# Minibinder variants against an HTH iclR-type domain-containing protein

The target was an HTH iclR-type domain-containing protein from Phenylobacterium.

Target sequence: MTPEPTEEPADIFFARLSGAFVLRTLANASEVFEGDMMLGIVFMAIGQATVSHVAAERHLSEFEAGVAPDDMRHPVSVLSIAGSLNIPRETARRYVSRLIDLGYCQRVHGRRVIIPGEVYQRPELVQALHLNKRDLLLLLAAYRRAGAPKDDAI

Starting binder: NKELDKLEKEGKALPKEYDRLEAEDTPKAWYEGLEVAQDLIKNNKKRIKLAEELIKKASGKEREKLIIKLAAYFMALQVSKSRALDAEDDINN

Predicted structure:
């Protein structure tokens, strides 16, 4: 007897799709950050944390240049970065210090850090962000081919 | 759905209150900021749990809208946790 087909792909299928995207993202980030995936992960965590309140409240279309205005970026502490990545505070501090030394992030008042807006305009970041967008679109295409419901009207 | 709307209304003012307290940047404001951030964490956890339950029962466009809301609630939870840690750092250092 053949098993009956299912309309929803198995969880392992989605894990394979999302895993491929994550691995591509990490590999592309490491190319920017001296081959160090953790340095790339910490950089992305700072970037997400400084604008995540804006992204939760506004549409991303407001960022046609790809960079939020300086007054919309929220400086974050090393402690909050460590918490978001579930890594020791000391580990996060060392990576943040390296990012500052490399010129990818800067300390502002207190103990908080931001990524200067010009960093996102550097060729290596422009390329990495372009590849990330491409990889996301490929993931979405693969999801749709797997029989996603046709009523996803957006 | 009424319960989710109530939770959203309760949580709507708190991010702005946190930002005001952060900008004030006094010891009193650090403690008040921590409390606001903790309230946001509790509110967002409740919204996530309720949205997950509603998604199980919903279909079509209603289900899609709830999934979009759920994603926003996860992001808001992460922001709230970061805010609490930022306030704790101010208090302890």
């Amino acid at each position: 007897m053949t098993p009956e087909p299912t309309e929803e792909p198995a969880d392992i299928f989605f894990a394979r799709l999302s895993g491929a995207f994550v691995l591509r993202t990490l590999a592309n980030a490491s190319e920017v950050f001296e081959g160090d995936m953790m340095l790339g992960i910490v950089f992305m965590a700072i970037g997400q944390a400084t604008v995540s309140h804006v992204a939760a409240e506004r549409h991303l279309s407001e960022f046609e240049a790809g960079v939020a205005p300086d007054d919309m970026r929220h400086p974050v502490s090393v402690l909050s970065i460590a918490g978001s990545l579930n890594i020791p505070r000391e580990t996060a501090r060392r990576y943040v210090s390296r990012l500052i030394d490399l010129g990818y992030c800067q300390r502002v008042h207190g103990r908080r850090v931001i990524i200067p807006g010009e960093v996102y305009q550097r060729p290596e970041l422009v390329q990495a962000l372009h590849l990330n967008k491409r990889d996301l679109l490929l993931l979405l295409a693969a999801y749709r081919r797997a029989g996603a419901p046709k009523d996803d009207a957006i | 759905n009424k319960e989710l709307d109530k939770l959203e209304k309760e949580g709507k003012a708190l991010p702005k209150e946190y930002d005001r307290l952060e900008a004030e940047d006094t010891p009193k404001a650090w403690y008040e900021g921590l409390e606001v951030a903790q309230d946001l964490i509790k509110n967002n956890k409740k919204r996530i749990k309720l949205a997950e339950e509603l998604i199980k029962k919903a279909s079509g466009k209603e289900r899609e809208k709830l999934i979009i809301k759920l994603a926003a609630y996860f992001m808001a939870l992460q922001v709230s946790k970061s805010r609490a840690l930022d306030a704790e750092d101010d208090i302890n250092n």

All structures and outcomes here were computed, and none was measured in an experiment.

## Helix 1 and the ends of helix 3

The first variant, E22Q+D86F, was expected to weaken the complex relative to the starting design. It removed negative charges from the binder's helices 1 and 3, replacing the second with a bulky aromatic ring. Neither design could be placed reliably on the target, so no contact explained the decline, and the swaps could not be judged separately.

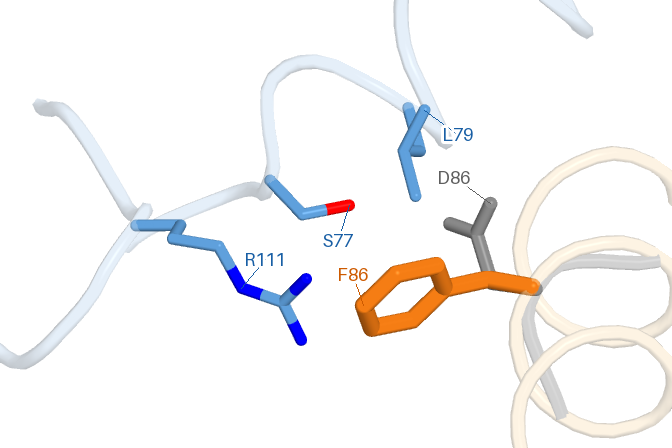
D86F near target S77, L79 and R111, with the old binder laid onto the new pose; in all close-ups the old side chain is gray, the new one orange and target residues blue. Throughout, dashed lines are the polar contacts of just the one model drawn; the description keeps to bonds found in a majority of the models.

The E22V+K61A variant's predicted affinity stayed about level with that of the start. Small nonpolar side chains replaced an acid in helix 1 and a lysine early in helix 3. How the binder sat on the target remained uncertain, and neither swap was kept.

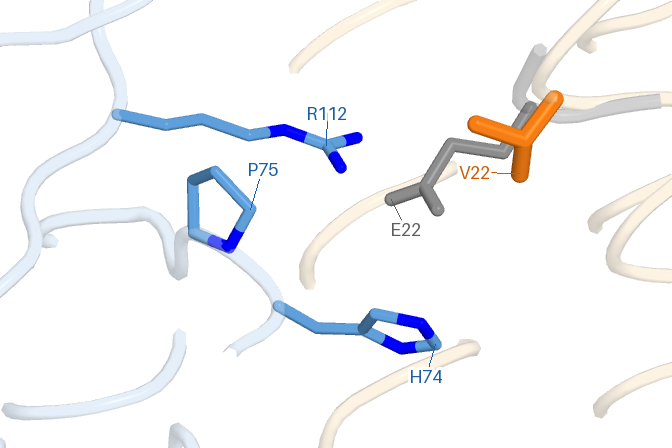
E22V, shown with target H74, P75 and R112.

D89E likely made for a looser binder than the start. Glutamate preserved the negative charge near the end of helix 3 but held it one methylene farther from the backbone. With no dependable binding geometry on either side of the swap, the cost could not be traced to a contact.

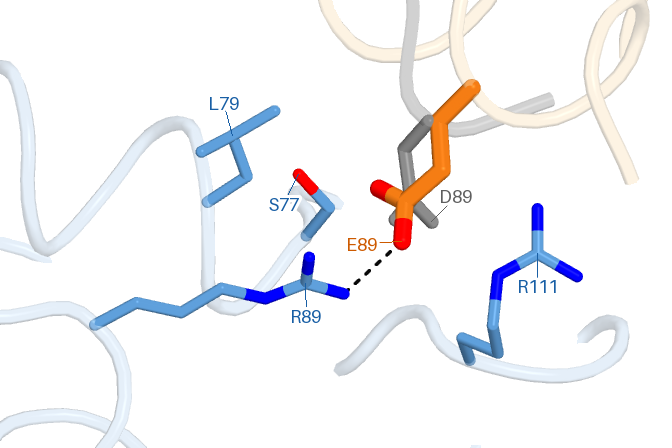
D89E, shown with target S77, L79, R89 and R111.

With D89I in place, modelled binding was also weaker than for the start. This swap traded the charge for a branched hydrocarbon, and the binder's placement was again unresolved. Since a longer acid and a nonpolar residue both fell short, position 89 may have needed aspartate's length as well as its charge.

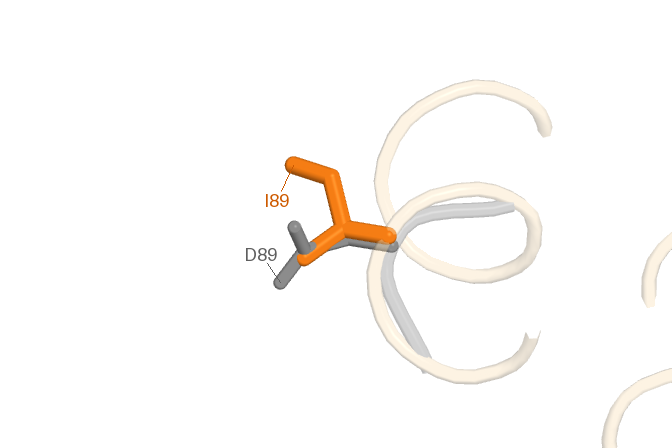
D89I, with the old binder laid onto the new pose and no target residue near enough to draw.

For the E64I variant, binding was expected to decrease relative to the start. It put a hydrophobic side chain in place of an acid early in the binder's helix 3. No trustworthy interface emerged to explain the result, and the starting design remained the current lead.

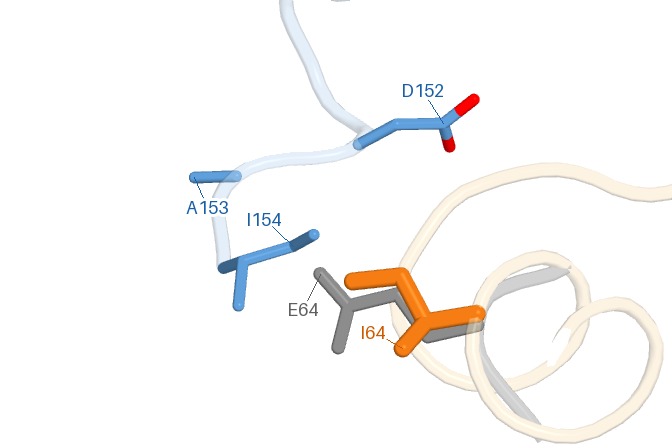
E64I near target D152, A153 and I154, with the old binder laid onto the new pose.

## The middle of helix 3

In predicted binding, S82N made the binder far superior to the current lead. The serine version had no well-defined position on the target, whereas this one did, with binder N82 resting against target S80. Asparagine reaches farther than serine while staying polar, which plausibly suited a small, hydroxyl-bearing neighbor. The gain belonged to this swap alone, although so modest a contact did not fully explain its size. S82N was carried forward.

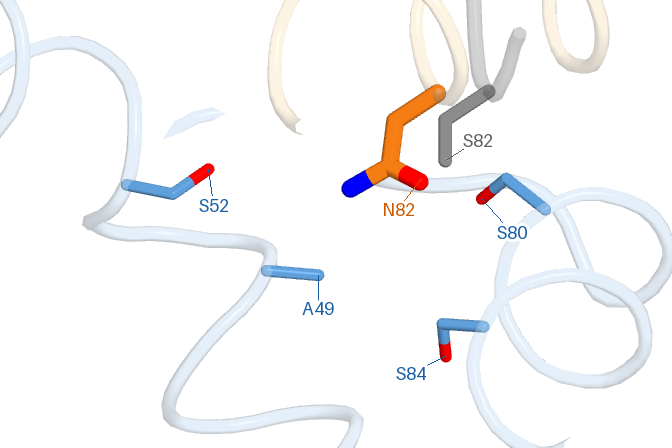
S82N, shown with target A49, S52, S80 and S84.

M75E, added to the S82N design, was expected to leave the strength of the complex essentially unchanged. Binder M75 had lain against target A55 and A56, while the glutamate only grazed target S52 and A55. Methionine's nonpolar contact with these alanines apparently contributed little. The swap was not adopted in this round.

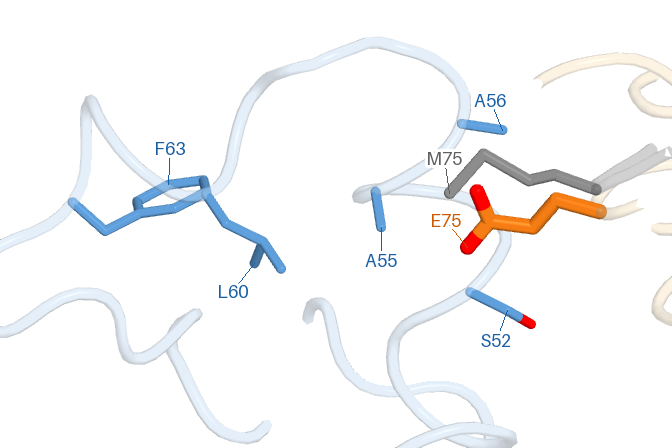
M75E, shown with target S52, A55, A56, L60 and F63.

## The stretch facing target S77–S84, R111 and R112

The Q78M+D89N variant's computed affinity dropped sharply. In the current lead, binder Q78 only brushed target S84, but binder D89 sat against target S77 and L79 and formed a salt bridge with target R111. The variant no longer had a reliable placement. Asparagine resembles aspartate in shape but lacks its charge, so losing the salt bridge was a reasonable explanation, though Q78M may have contributed.

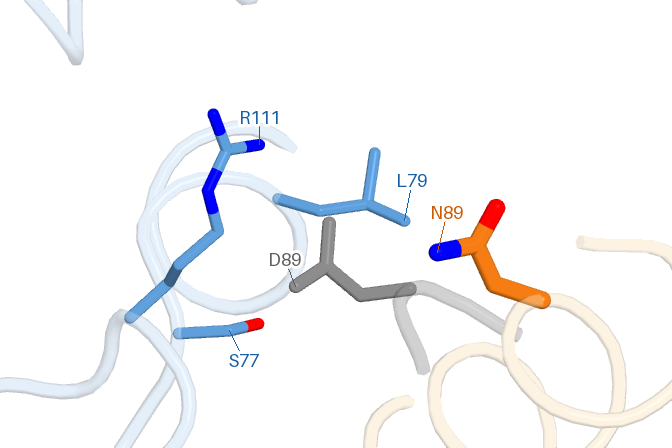
D89N, shown with target S77, L79 and R111.

D89Y+D90Q likely made the binder far looser than the current lead. Binder D89 and D90 had formed salt bridges with target R111 and R112, respectively, which lay side by side in a loop. Neither tyrosine nor glutamine offered a countercharge, and the binding geometry became uncertain. This suggested that the loop favored acidic partners, without showing which swap cost more.

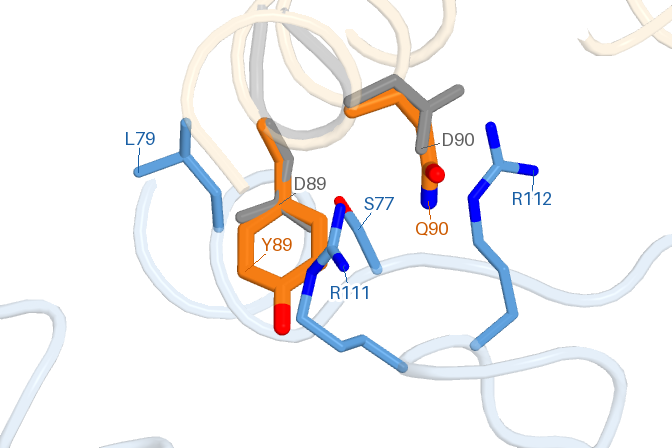
D89Y+D90Q near target S77, L79, R111 and R112, with the variant laid onto the earlier design's pose.

With D90E alone in place, predicted binding was much weaker than for the current lead. Binder D90 had paired with target R112, and the glutamate version could not be positioned with confidence despite having the same charge. Reach therefore seemed to matter: the shorter, less flexible aspartate may have held its carboxylate where the arginine could meet it.

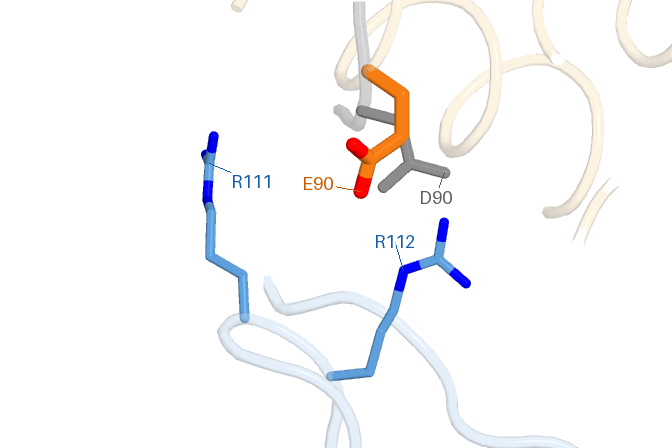
D90E, shown with target R111 and R112.

For L85F, binding was expected to stay level with the current lead. Binder L85 lay against target L79 and S80, and phenylalanine kept those neighbors while extending to target G83. This patch appeared to accept either hydrophobic side chain, but the extra contact brought no clear benefit. Leucine was retained.

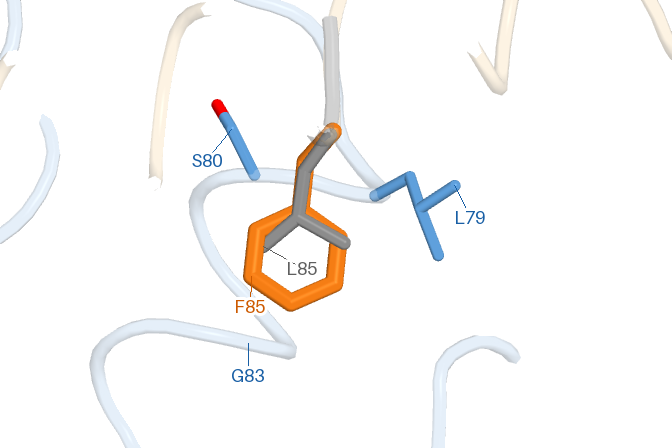
L85F, shown with target L79, S80 and G83.

## The binder's tail and the face toward target A56, L60 and H74

As a partner for the target, the A76L+N93Q variant was predicted to be superior to the current lead. Binder A76, in helix 3, had scarcely reached target A56, whereas leucine nestled against target A56, E57 and L60. At the binder's tail, N93 had touched target R111 and hydrogen-bonded to its backbone; glutamine kept the contact but lost the bond. Elsewhere, binder N82 gained a hydrogen bond to target S80, and binder D89 a salt bridge to target R89.

Better filling of the space beside the target helix was a plausible source of the gain, but neither swap was tried alone. Both were carried forward with S82N.

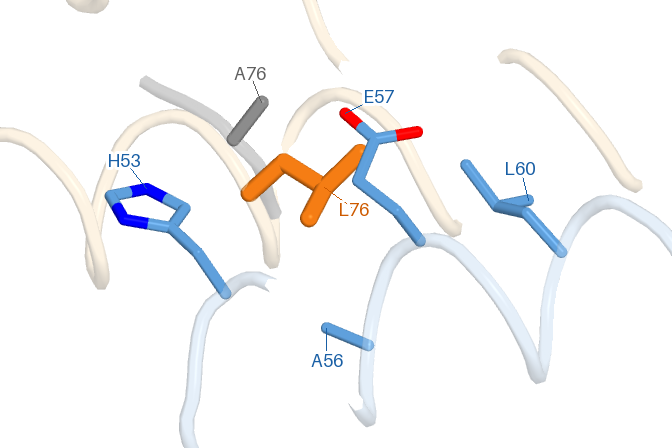
A76L, shown with target H53, A56, E57 and L60.

Y18A was expected to weaken the complex relative to this new lead. Binder Y18, in helix 1, had only skimmed target H74, and alanine made no lasting contact. Binder P15 lost target H53, while binder N82 left target A49 and exchanged its hydrogen bond to target S80 for simple packing. Binder V79 picked up target S52, and binder D86 a hydrogen bond to target S80.

The ring's marginal contact did not readily explain the decline, so it may have helped indirectly by supporting the binder's helices. Tyrosine stayed.

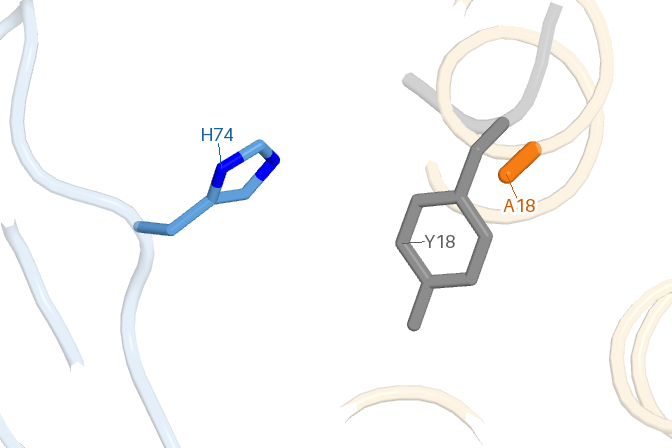
Y18A, shown with target H74.

The Y73E variant roughly maintained the current lead's predicted affinity. Binder Y73, in helix 3, had leaned on target L60, whereas glutamate found no steady partner and the binder shifted. Binder A72, M75 and V79 gained packing against target A56, A55 and S52, respectively. Meanwhile, binder P15 lost target H53, and binder N82 lost target A49 and its hydrogen bond to target S80. The new contacts may have offset the losses, and the swap was not kept.

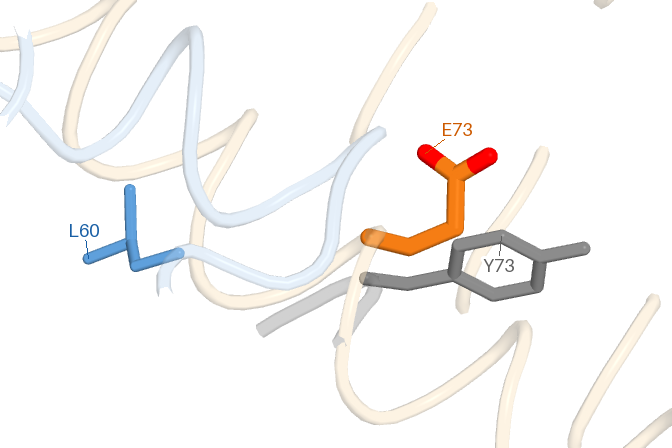
Y73E, shown with target L60.

## Polar contacts along helix 3

D86E+D89M likely produced a far looser binder than the current lead. Binder D86 had hydrogen-bonded to both the backbone and side chain of target S77 while touching target R112. Binder D89 had lain against target S77 and L79, with salt bridges to target R89 and R111. After the swaps, no dependable arrangement remained. Methionine could not form those ion pairs, and the longer acid may have overshot the serine, but the effects were not separated.

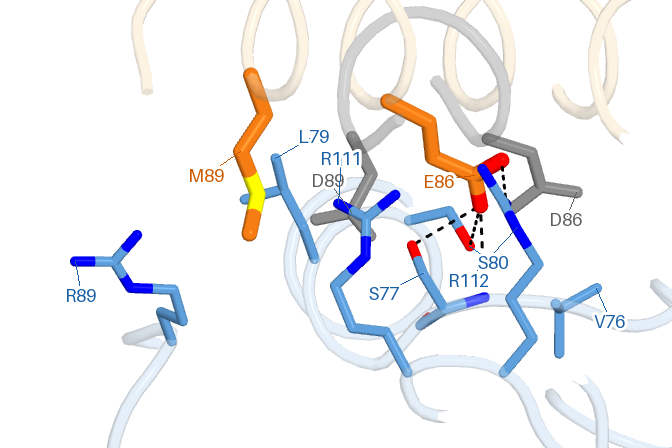
D86E+D89M, shown with target V76, S77, L79, S80, R89, R111 and R112.

With M75E in place again, now alongside S82N+A76L+N93Q, modelled binding was stronger than for the current lead. Here binder M75 had made only glancing contact with target A56, and glutamate formed a hydrogen bond to that residue's backbone. Binder I68, K69 and V79 also settled against target H59, L60 and S52, respectively. Binder P15 and N82 lost the same contacts as in Y18A and Y73E, so those losses did not track the outcome.

The same swap had been neutral before A76L+N93Q, which suggested that its value depended on the surrounding design. The neighboring leucine may have changed how position 75 met the target helix. This time M75E was carried forward.

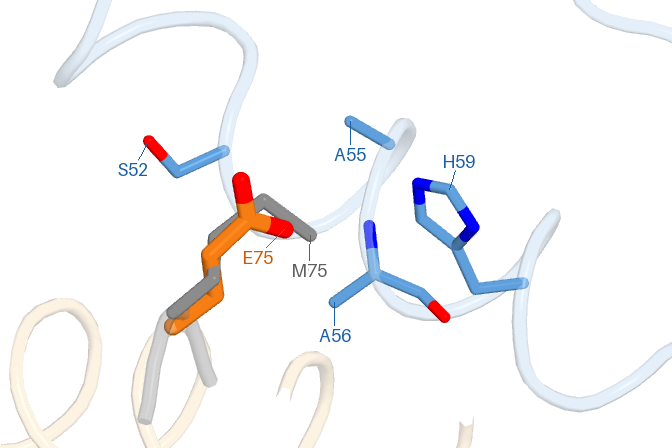
M75E, shown with target S52, A55, A56 and H59.

For R63K+Q93E, binding was expected to fall far below that of the current lead. Binder R63 had held target D151 through a salt bridge and a hydrogen bond to its backbone, whereas lysine merely brushed target D152. Binder position 93 touched target R111 as either glutamine or glutamate. The contacts thus pointed toward R63K, since arginine's broad guanidinium group can engage a side chain and backbone together more readily than lysine's amine. Q93E could not be ruled out, and both swaps were dropped.

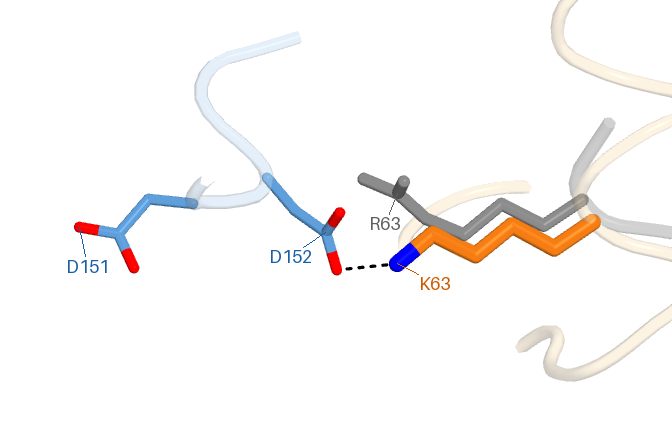
R63K, shown with target D151 and D152.

In computed binding, Y73R+D86E left the binder far inferior to the current lead. Binder position 73 traded packing against target L60 for a salt bridge with target E64. Binder position 86 gained a salt bridge with target R112 but gave up its hydrogen bonds to target S77 and S80. Elsewhere, binder R47 paired with target E64 and binder K69 met target F63. However, binder I68 left target H59, and binder E22 and E75 lost their hydrogen bonds to target H74 and A56, respectively.

The new salt bridges apparently did not repay these losses. Both variants containing D86E fared much worse, consistent with a preference for the shorter acid, although each carried another swap.

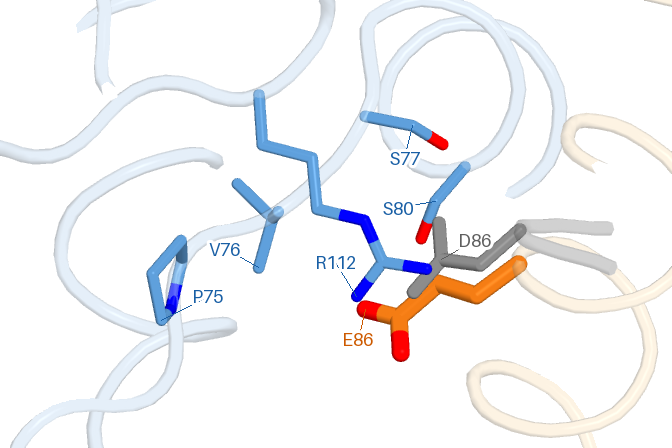
D86E, shown with target P75, V76, S77, S80 and R112.

## The interface as a whole

The best design overall was S82N+A76L+N93Q+M75E. It was predicted to bind far better than the start, and its interface was modelled with confidence.

Final binder: NKELDKLEKEGKALPKEYDRLEAEDTPKAWYEGLEVAQDLIKNNKKRIKLAEELIKKASGKEREKLIIKLAAYFELLQVSKNRALDAEDDINQ

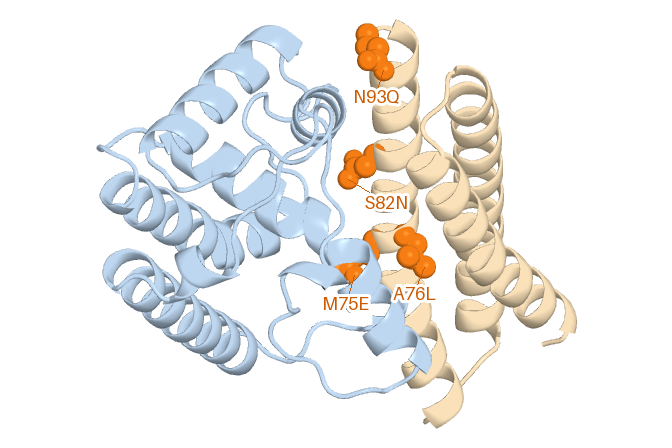
The whole final complex, with the target pale blue, the binder pale orange and the side chains that differ from the start as orange spheres.

The predictions favored a binder that laid helix 3 along the target, with short acids near its C-terminal end. Binder D86 hydrogen-bonded to target S77 and S80, while binder D89 and D90 paired with target R111 and R112. Binder E22 and R83 added hydrogen bonds to target H74, with E22 also pairing with target R112. At the other end of the helix, arginine appeared preferable at binder position 63, opposite target D151.

Between those ends, the clearest preference was for asparagine at binder position 82, beside target S80. Leucine at 76, introduced together with glutamine at 93, suited the surface around target A56, and glutamate at 75 helped once that pair was present. Binder I67, I68, A72, V79 and L85 supplied nonpolar packing. Position 85 also tolerated phenylalanine, and position 73 tolerated glutamate.

The predictions argued against lengthening or neutralizing the binder's aspartates at 86, 89 and 90, with single swaps supporting this only at 89 and 90. They also disfavored trimming binder Y18 to alanine and making R63K+Q93E. Overall, they favored charged side chains of suitable length and shape over merely conserving charge or adding salt bridges.